Designing a minibinder for a Bacillus JAB domain protein

The surface this binder covers, on a JAB domain-containing protein from the Bacillus cereus group, combines a helix of greasy and charged side chains with neighboring loops rich in aromatic rings. The binder has 91 residues in three helices, and its third helix supplies much of the initial contact. Every effect below comes from comparing predicted interfaces, so structures and outcomes alike are computed, not measured.

Target sequence: MVTFNEETYQSFIDDVLENRQKKCFGFFLAKSDSPEYIHSYVFMKKDKRGEYDFENIDNYYKTHQTAGFLADFQELIELEKYIRSNNLIKVGVFHSHMRHPAIFDLIDLKLHPTDELWHLIIAIKNIERPIIRIFTTNKNEITEKEFMVLRGE

Starting binder: MSKKRKKKLEKEVQKYLDKKLKKLLKMIEDYKLTSEQKSKILRQAKSIMEKNISPMLDILDDNGISDEAQVDIVNFVLEQLLRFIILAIIR

Backbone model:
């Protein structure tokens, strides 16, 4: 079970909504001895899907502009330095759906980077009522993972 | 980075990506890939690995990233790219 404190949960939603003009993606972080308790999150600022210099990728982008994400290599380097300095680990990836429901489908499964990270989708079609769902993959099966939000005091 | 140490890391990345490519092709077996599609996937995967593994490891080493993290980051990025290319070809 993934556990957020209320402040982190609300801050994450607020940040997604503040950046709702484009697809958001990034990572959730936890302390290595408490991987189910979310410590923080990091937004990736660049999505390199259209900027990667491979001959056939441009055709892919024309037809799959809303599918997945490709993190910037330099941003991953800086994330690794941050994680190391703060004794954290990556535990999940996230991305936003601006016009689509919070559904993890076969295309999302094929683009999900590893079974060791769960995947959070935040759907913001209705900005007053964001929908968050978390998914895991295991042996090519998609399973919804439960989460809870702990109230502050 | 010494030539021996770098060669070891390159082999680790190569082994991971080859294994992952086989798994990905098996996962999409129901799409009934043609010989031409399969050949194109393999050519593109080879090109990605040949062009990117060594330069990416150099950049990570210059940034003081540990050997284990270097392999992990390169695996992550290049696997993501392989997944995108496979989807572009099987449409």
């Amino acid at each position: 079970m993934v556990t957020f404190n209320e402040e982190t949960y609300q801050s994450f939603i607020d940040d997604v909504l503040e950046n709702r003009q484009k697809k958001c993606f990034g990572f959730f972080l936890a302390k290595s001895d408490s991987p189910e308790y979310i410590h923080s999150y990091v937004f990736m600022k660049k999505d390199k899907r259209g900027e990667y210099d491979f001959e056939n990728i441009d055709n892919y982008y024309k037809t799959h502009q809303t599918a997945g994400f490709l993190a910037d290599f330099q941003e991953l380097i800086e994330l690794e330095k941050y994680i190391r300095s703060n004794n954290l680990i990556k535990v999940g990836v996230f991305h936003s759906h601006m016009r689509h429901p919070a559904i993890f489908d076969l295309i999302d499964l094929k683009l999900h980077p590893t079974d060791e990270l769960w995947h959070l989708i935040i759907a913001i079609k209705n900005i007053e009522r964001p929908i968050i769902r978390i998914f895991t993959t295991n042996k090519n099966e998609i399973t919804e993972k439960e989460f809870m939000v702990l109230r502050g005091e | 980075m010494s030539k021996k140490r770098k060669k070891k890391l390159e082999k680790e990345v190569q082994k991971y990506l080859d294994k992952k490519l086989k798994k990905l092709l098996k996962m999409i077996e129901d799409y009934k890939l043609t010989s031409e599609q399969k050949s194109k996937i393999l050519r593109q995967a080879k090109s990605i690995m040949e062009k990117n593994i060594s330069p990416m490891l150099d950049i990570l080493d210059d940034n003081g990233i540990s050997d284990e993290a270097q392999v992990d980051i390169v695996n992550f990025v290049l696997e993501q790219l392989l997944r995108f290319i496979i989807l572009a070809i099987i449409r």

Each mutant is built on the incumbent, the best design so far, and compared with it. Swaps always name binder residues.

Carrying A69->G and I73->V, the binder is predicted to bind about as well as the starting design. Both swaps trim the third helix. G69 only grazes the target's E80, where alanine rested, while V73 keeps the target's F73 and E80 and adds its L76. Neither swap is kept.

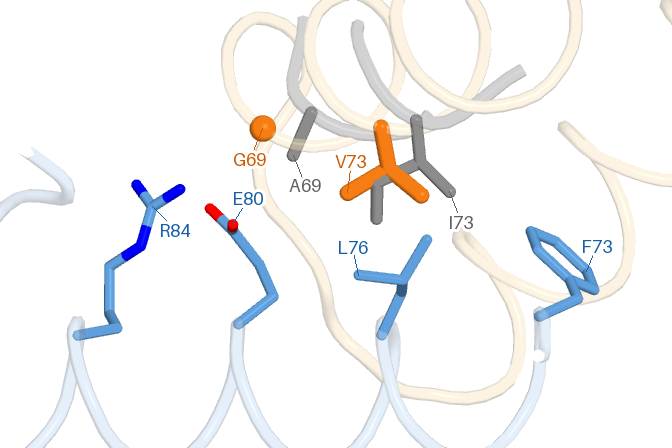
I73->V and A69->G near the target's F73, L76, E80 and R84, with old side chains gray, new ones orange and target residues blue. Dashes in these pictures mark polar contacts in a single prediction; the text counts only contacts that most of the models share.

The bottom line on F76->Y, V77->A and L81->Y is poorer predicted binding, with no reliable placement on the target. F76 had nestled against the target's F27, L76 and P113, L81 against its Y52, F54 and L70, and V77 made only glancing contact. Hydroxyl groups may suit these greasy sites badly, but the swaps cannot be separated. The incumbent stays.

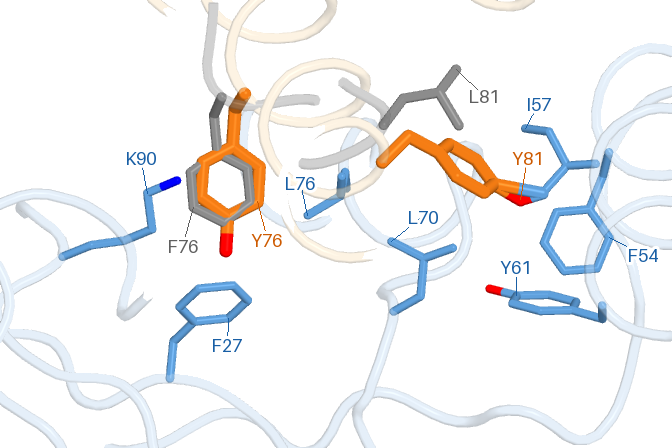
L81->Y and F76->Y with the target's F27, F54, L70 and L76.

Introduced into the first and second helices, L24->Q and K40->E are neutral for predicted binding. Q24 finds the target's L111, where leucine had no lasting partner. K40 only brushed the target's N56, and E40 puts a negative charge near its E55. Gain and repulsion may cancel, and both swaps are dropped.

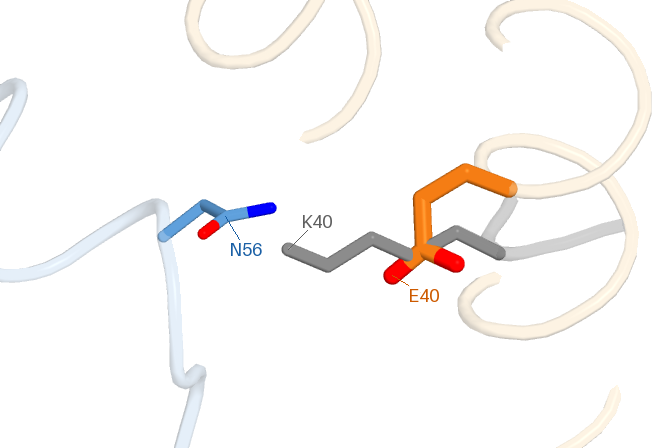
K40->E beside the target's N56.

Binding after S66->Y, L81->K and R83->I is expected to fall sharply, and the mutant cannot be docked with confidence. Loop residue S66 hardly met the target, but R83 hydrogen-bonded to the backbone of the target's K110, which an isoleucine side chain cannot do. Lysine at 81 would also push a charge into a hydrophobic patch. Either could hurt, and nothing is kept.

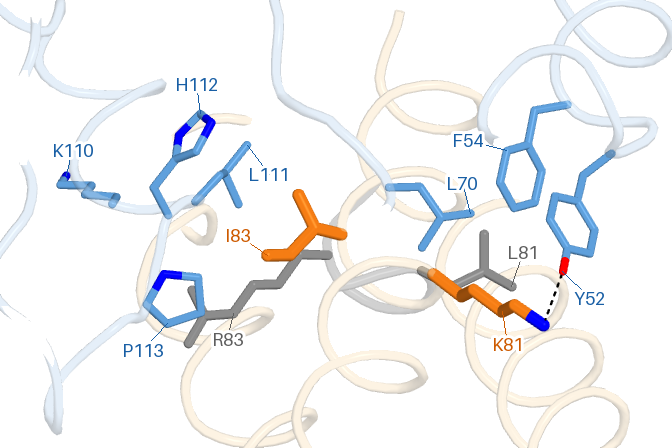
R83->I and L81->K with the target's Y52, F54, L70 and K110.

With Y31->I, K40->H and L78->W, the binder is predicted to be badly impaired, and its position becomes uncertain. Isoleucine cannot replace the hydrogen bond from Y31 to the target's K110. K40 and L78 had little or no target contact, though tryptophan might crowd the binder's own helices. The incumbent holds.

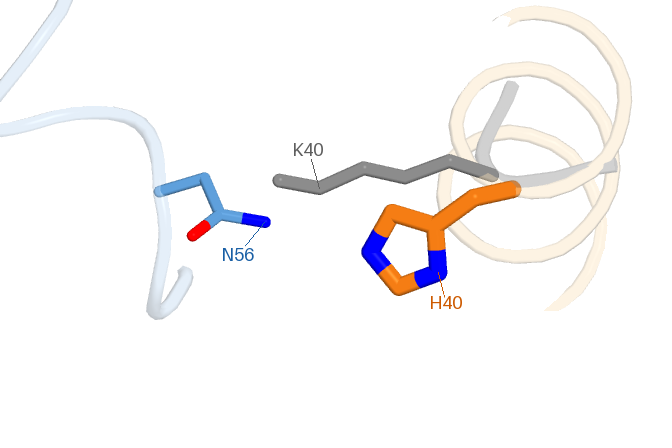
K40->H near the target's N56, with the mutant laid onto the earlier design's pose.

For M27->Y, Q44->T and I65->K, the verdict is much poorer predicted binding, without a dependable pose. M27 had touched the target's N140, and Q44 had no steady partner. Loop residue I65 lay against the target's K81, so lysine there may bring like charges together. All three are discarded.

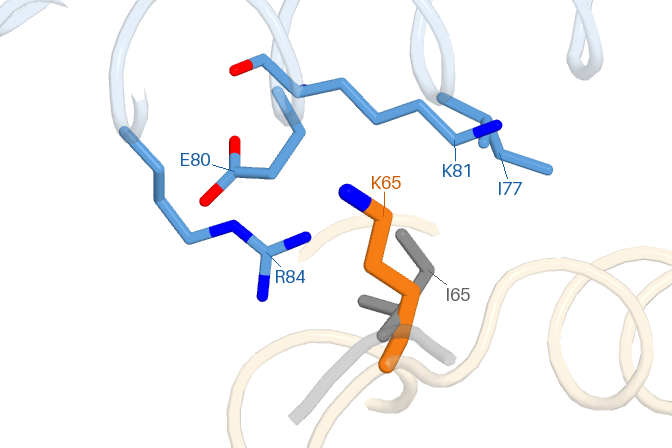
I65->K with the target's I77, E80, K81 and R84.

Together, I65->M and A69->Y are a setback for modelled binding, and no convincing complex emerges. The original residues leaned on the target's K81 and E80, respectively. A tyrosine ring may not fit where alanine did, although methionine could share the blame. Neither is kept.

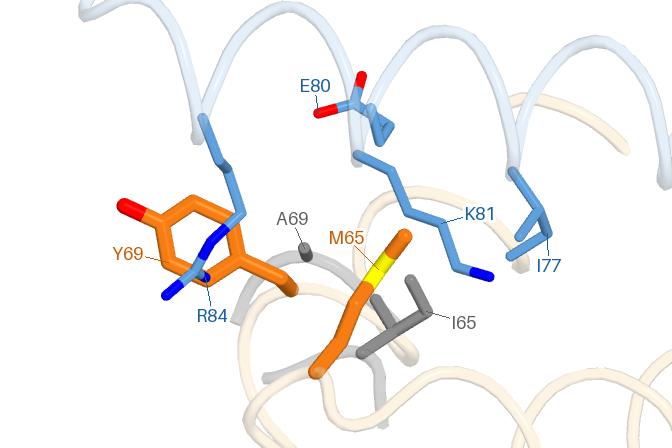
I65->M and A69->Y opposite the target's I77, E80, K81 and R84.

Predicted binding after Y31->Q, M56->I and R83->Q is greatly reduced, with no trustworthy pose. The mutant alters both residues that hydrogen-bonded to the target's K110, plus the methionine resting on its F73. Glutamine can form hydrogen bonds but may lack the reach. The incumbent stands.

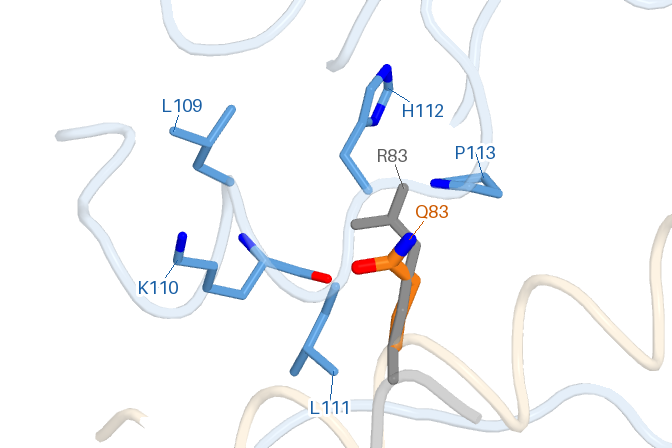
R83->Q with the target's K110, L111, H112 and P113.

Carrying I59->K and N63->E on its second helix, the binder is predicted to bind better. K59 preserves isoleucine's contact with the target's F73, adds its I77 and hydrogen-bonds to its Q74. E63 stays against the target's I77 and turns a hydrogen bond with its K81 into a salt bridge. Long side chains with charged tips plausibly suit this mixed surface, and the pair becomes part of the new incumbent.

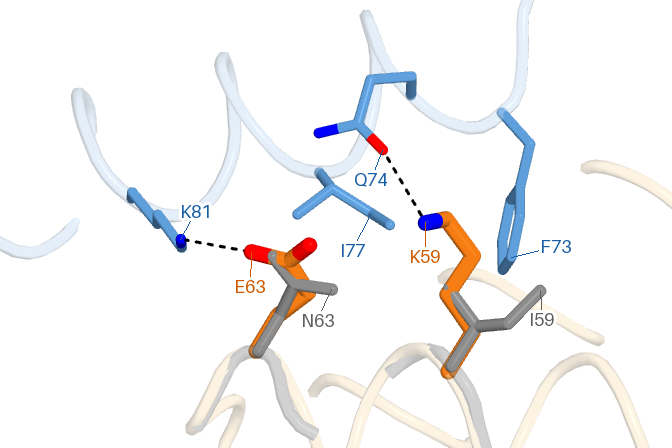
N63->E and I59->K with the target's F73, Q74, I77 and K81.

The bottom line on K40->Y and I73->W is far poorer predicted binding. Y40 gains the target's E55 and I57. W73 trades the target's F73 for its F27, L76, L79 and K90 and hydrogen-bonds to its E80, while the binder's I65 leaves the target's K81. The added contacts do not explain the drop, though bulk may strain the fit. Both swaps are dropped.

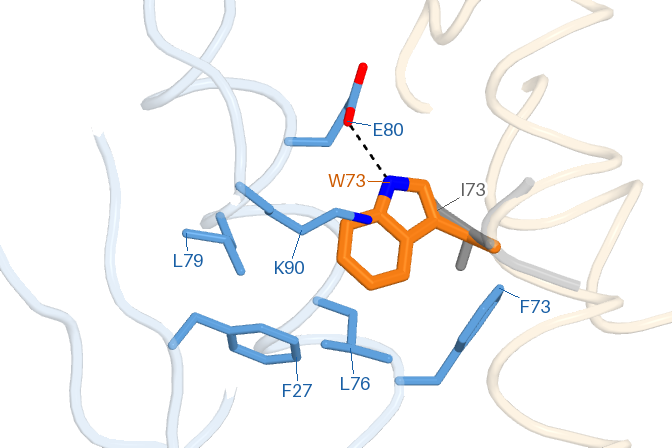
I73->W among the target's F27, F73, L76, L79, E80 and K90.

Introduced together, I73->V and F84->Y make little difference to predicted binding. Valine again holds the target's F73, L76 and E80. On the third helix, Y84 gives up the target's R49, gains its Y60 and hydrogen-bonds to the backbone of its G68 and F69. Those bonds may only repay the cost of burying a hydroxyl. The incumbent stays.

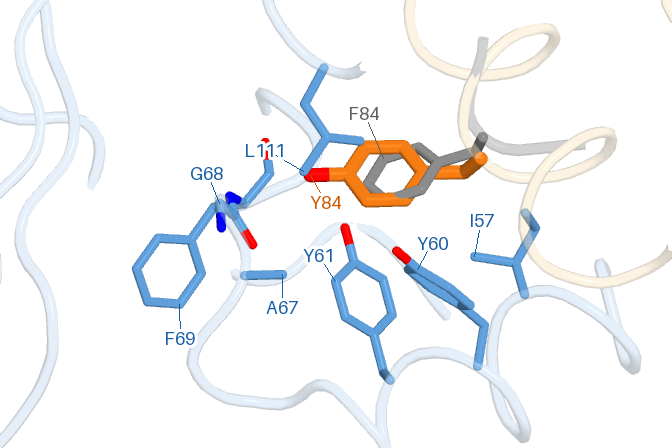
F84->Y with the target's Y60, G68, F69 and L111.

Binding after K59->T, L87->Y and R91->I is computed to be much weaker, and the binder shifts on the target. T59 loses the target's F73 and I77 and only skims its Q74. Y87 loses leucine's hold on the target's K110 and L111, and position 91 has no steady partner either way. These losses may explain the result, and nothing is kept.

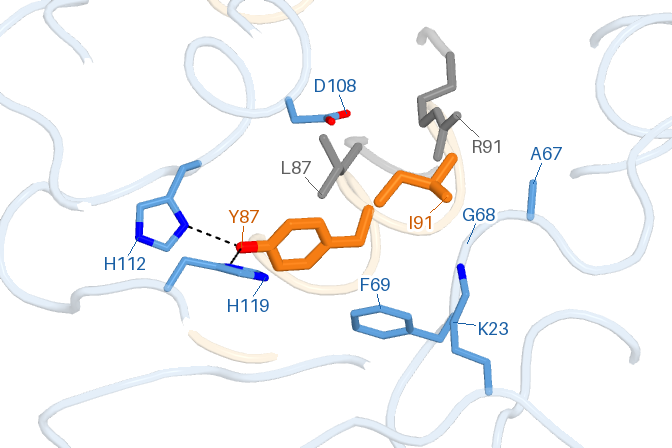
L87->Y and R91->I with the target's F69, D108 and H112, the old binder laid onto the new pose.

With I73->V, F84->Y and L87->M, the binder improves in predicted binding. V73 keeps the target's F73 and E80, and Y84 now lies among its R49, I57, Y61 and L70. M87 retains the target's K110 and L111, and its backbone hydrogen-bonds to the target's Y61. The first two swaps were neutral as a pair, so methionine makes the difference in this setting, perhaps through its flexibility. All three enter the incumbent.

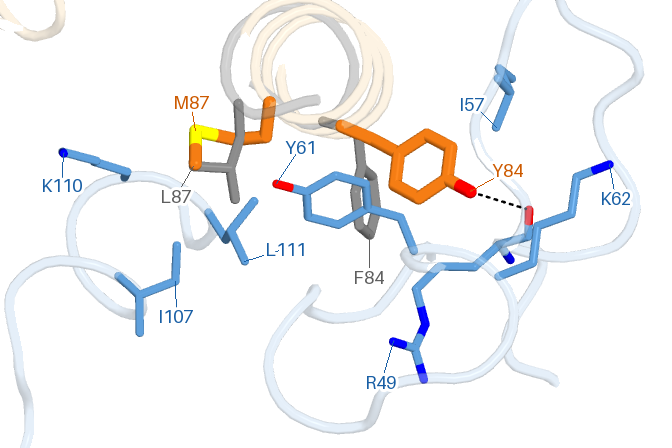
F84->Y and L87->M with the target's R49, I57, Y61, K110 and L111.

For L60->A and R91->Q, the verdict is better predicted binding. A60 largely withdraws from the target's F73 and I77. At the binder's tip, Q91 keeps the target's Y60 but loses its Y61 and a salt bridge to its D58. Meanwhile the binder's V74 and V77 reach the target's F73, and its E63 hydrogen-bonds to the target's Q74. Smaller side chains may let the helices settle, and both swaps are carried forward.

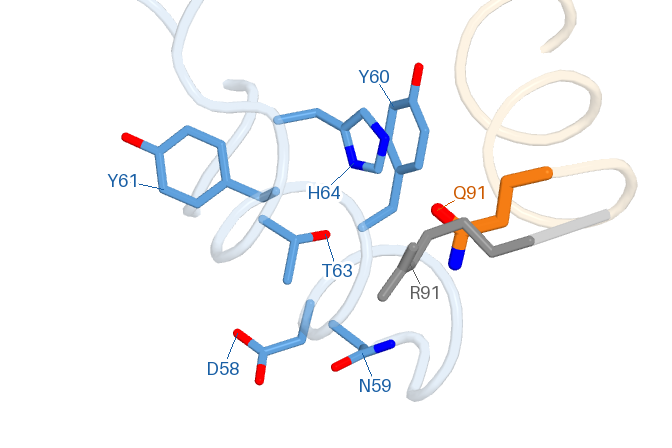
R91->Q with the target's D58, Y60 and Y61.

Introduced into this binder, Y31->F and M56->F are a large setback for predicted binding. F31 still touches the target's K110 but cannot hydrogen-bond to it, and F56 meets the target's F73 as methionine did. The missing hydroxyl or the stiffer ring at 56 could matter, but the contacts do not settle it. Neither is kept.

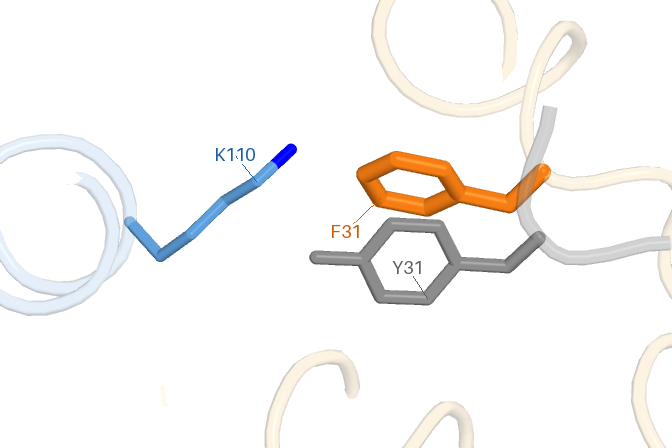
Y31->F beside the target's K110.

Expected binding after S66->G and I85->V is reduced. Glycine loses serine's faint touch on the target's R84. Near the end of the third helix, V85 loses the target's F54 and scarcely reaches its I57, suggesting that valine is too short. The binder's Y31 also loses its hydrogen bond. The incumbent holds.

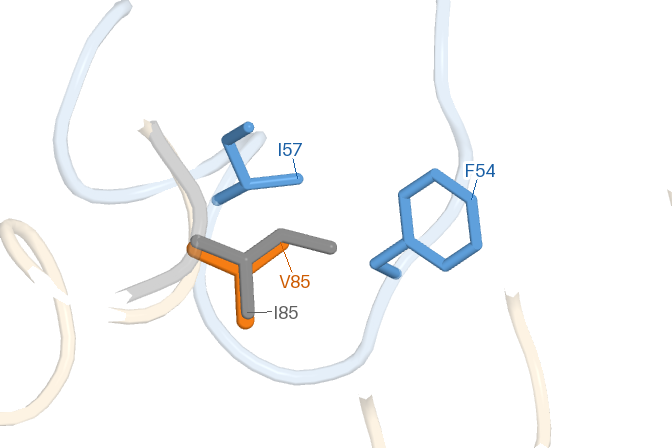
I85->V with the target's F54 and I57.

Carrying S66->Y, A69->W and F76->Y, the binder is predicted to be severely impaired and cannot be placed reliably. Large rings replace small residues facing the target's R84 and E80, and a hydroxyl enters the greasy site formed by its F27, L76 and P113. Crowding and polarity are both plausible causes, and all three are discarded.

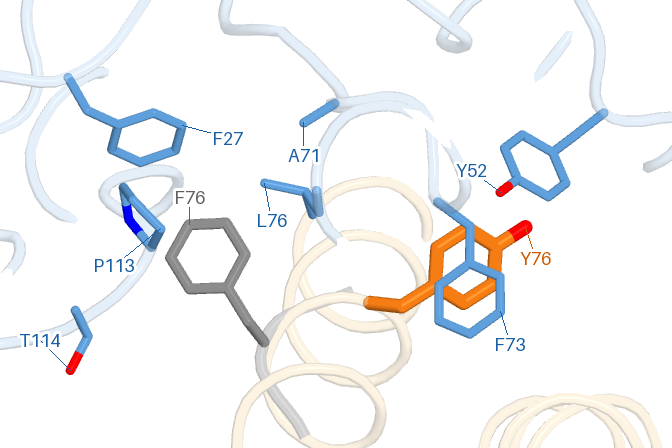
F76->Y near the target's F27, L76 and P113, with the mutant laid onto the earlier design's pose.

The bottom line on N52->Q, V77->A and I85->M is improved predicted binding. Q52, on the second helix, just reaches the target's Y52, where asparagine had no steady contact. A77 keeps the target's F73 but lets go of its L76, and M85 keeps its F54 but not its I57. The contacts do not clearly explain the gain. The binder's Y31 again loses its hydrogen bond, so that bond appears dispensable here. All three swaps are kept.

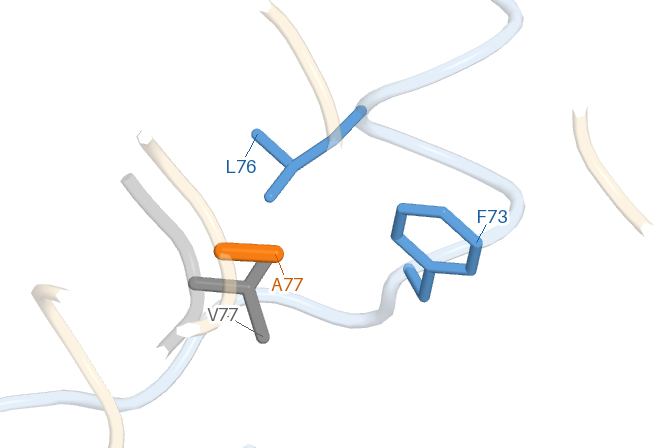
V77->A with the target's F73 and L76.

This mutant is the best overall, with a confidently modelled interface and far better predicted binding than the start. It carries N52->Q, I59->K, L60->A, N63->E, I73->V, V77->A, F84->Y, I85->M, L87->M and R91->Q.

Final binder: MSKKRKKKLEKEVQKYLDKKLKKLLKMIEDYKLTSEQKSKILRQAKSIMEKQISPMLDKADDEGISDEAQVDVVNFALEQLLRYMIMAIIQ

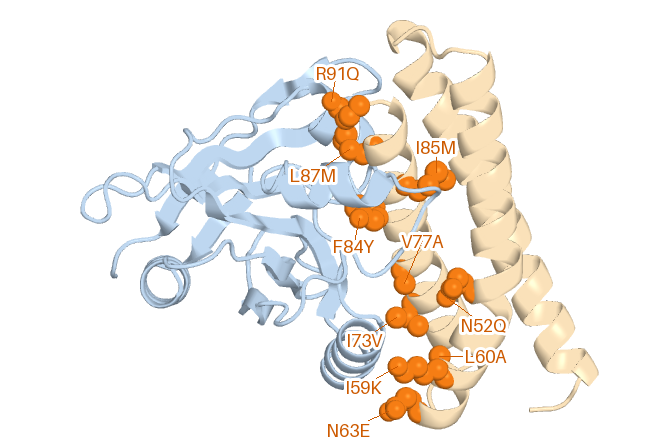
The final complex, with the target pale blue, the binder pale orange and side chains that differ from the start as orange spheres.

What the predictions favor is a hydrophobic third helix with well-matched charges beside it. The binder's F76 covers the target's F27, L76 and P113, and its L81 meets the target's Y52, F54 and L70. The binder's Y84, M85 and M87 offer a ring and flexible chains to the patch around the target's F54, Y61 and L111. Around the target's F73, the favored binder residues are methionine at 56 and small ones at 60, 73 and 77. The binder's K59 and E63 suit the target's Q74, I77 and K81, its R83 reaches backbone near the target's H112, and its Y31 lies against the target's K110.

The predictions disfavor mutants with large rings at binder positions 66, 69, 73 or 87, tyrosine at 76 or 81, lysine at 65 or 81, shortened side chains at 59 or 85, or replacements for Y31 or R83. Each of those swaps came with others, so these are warnings about combinations, with no single residue proven at fault.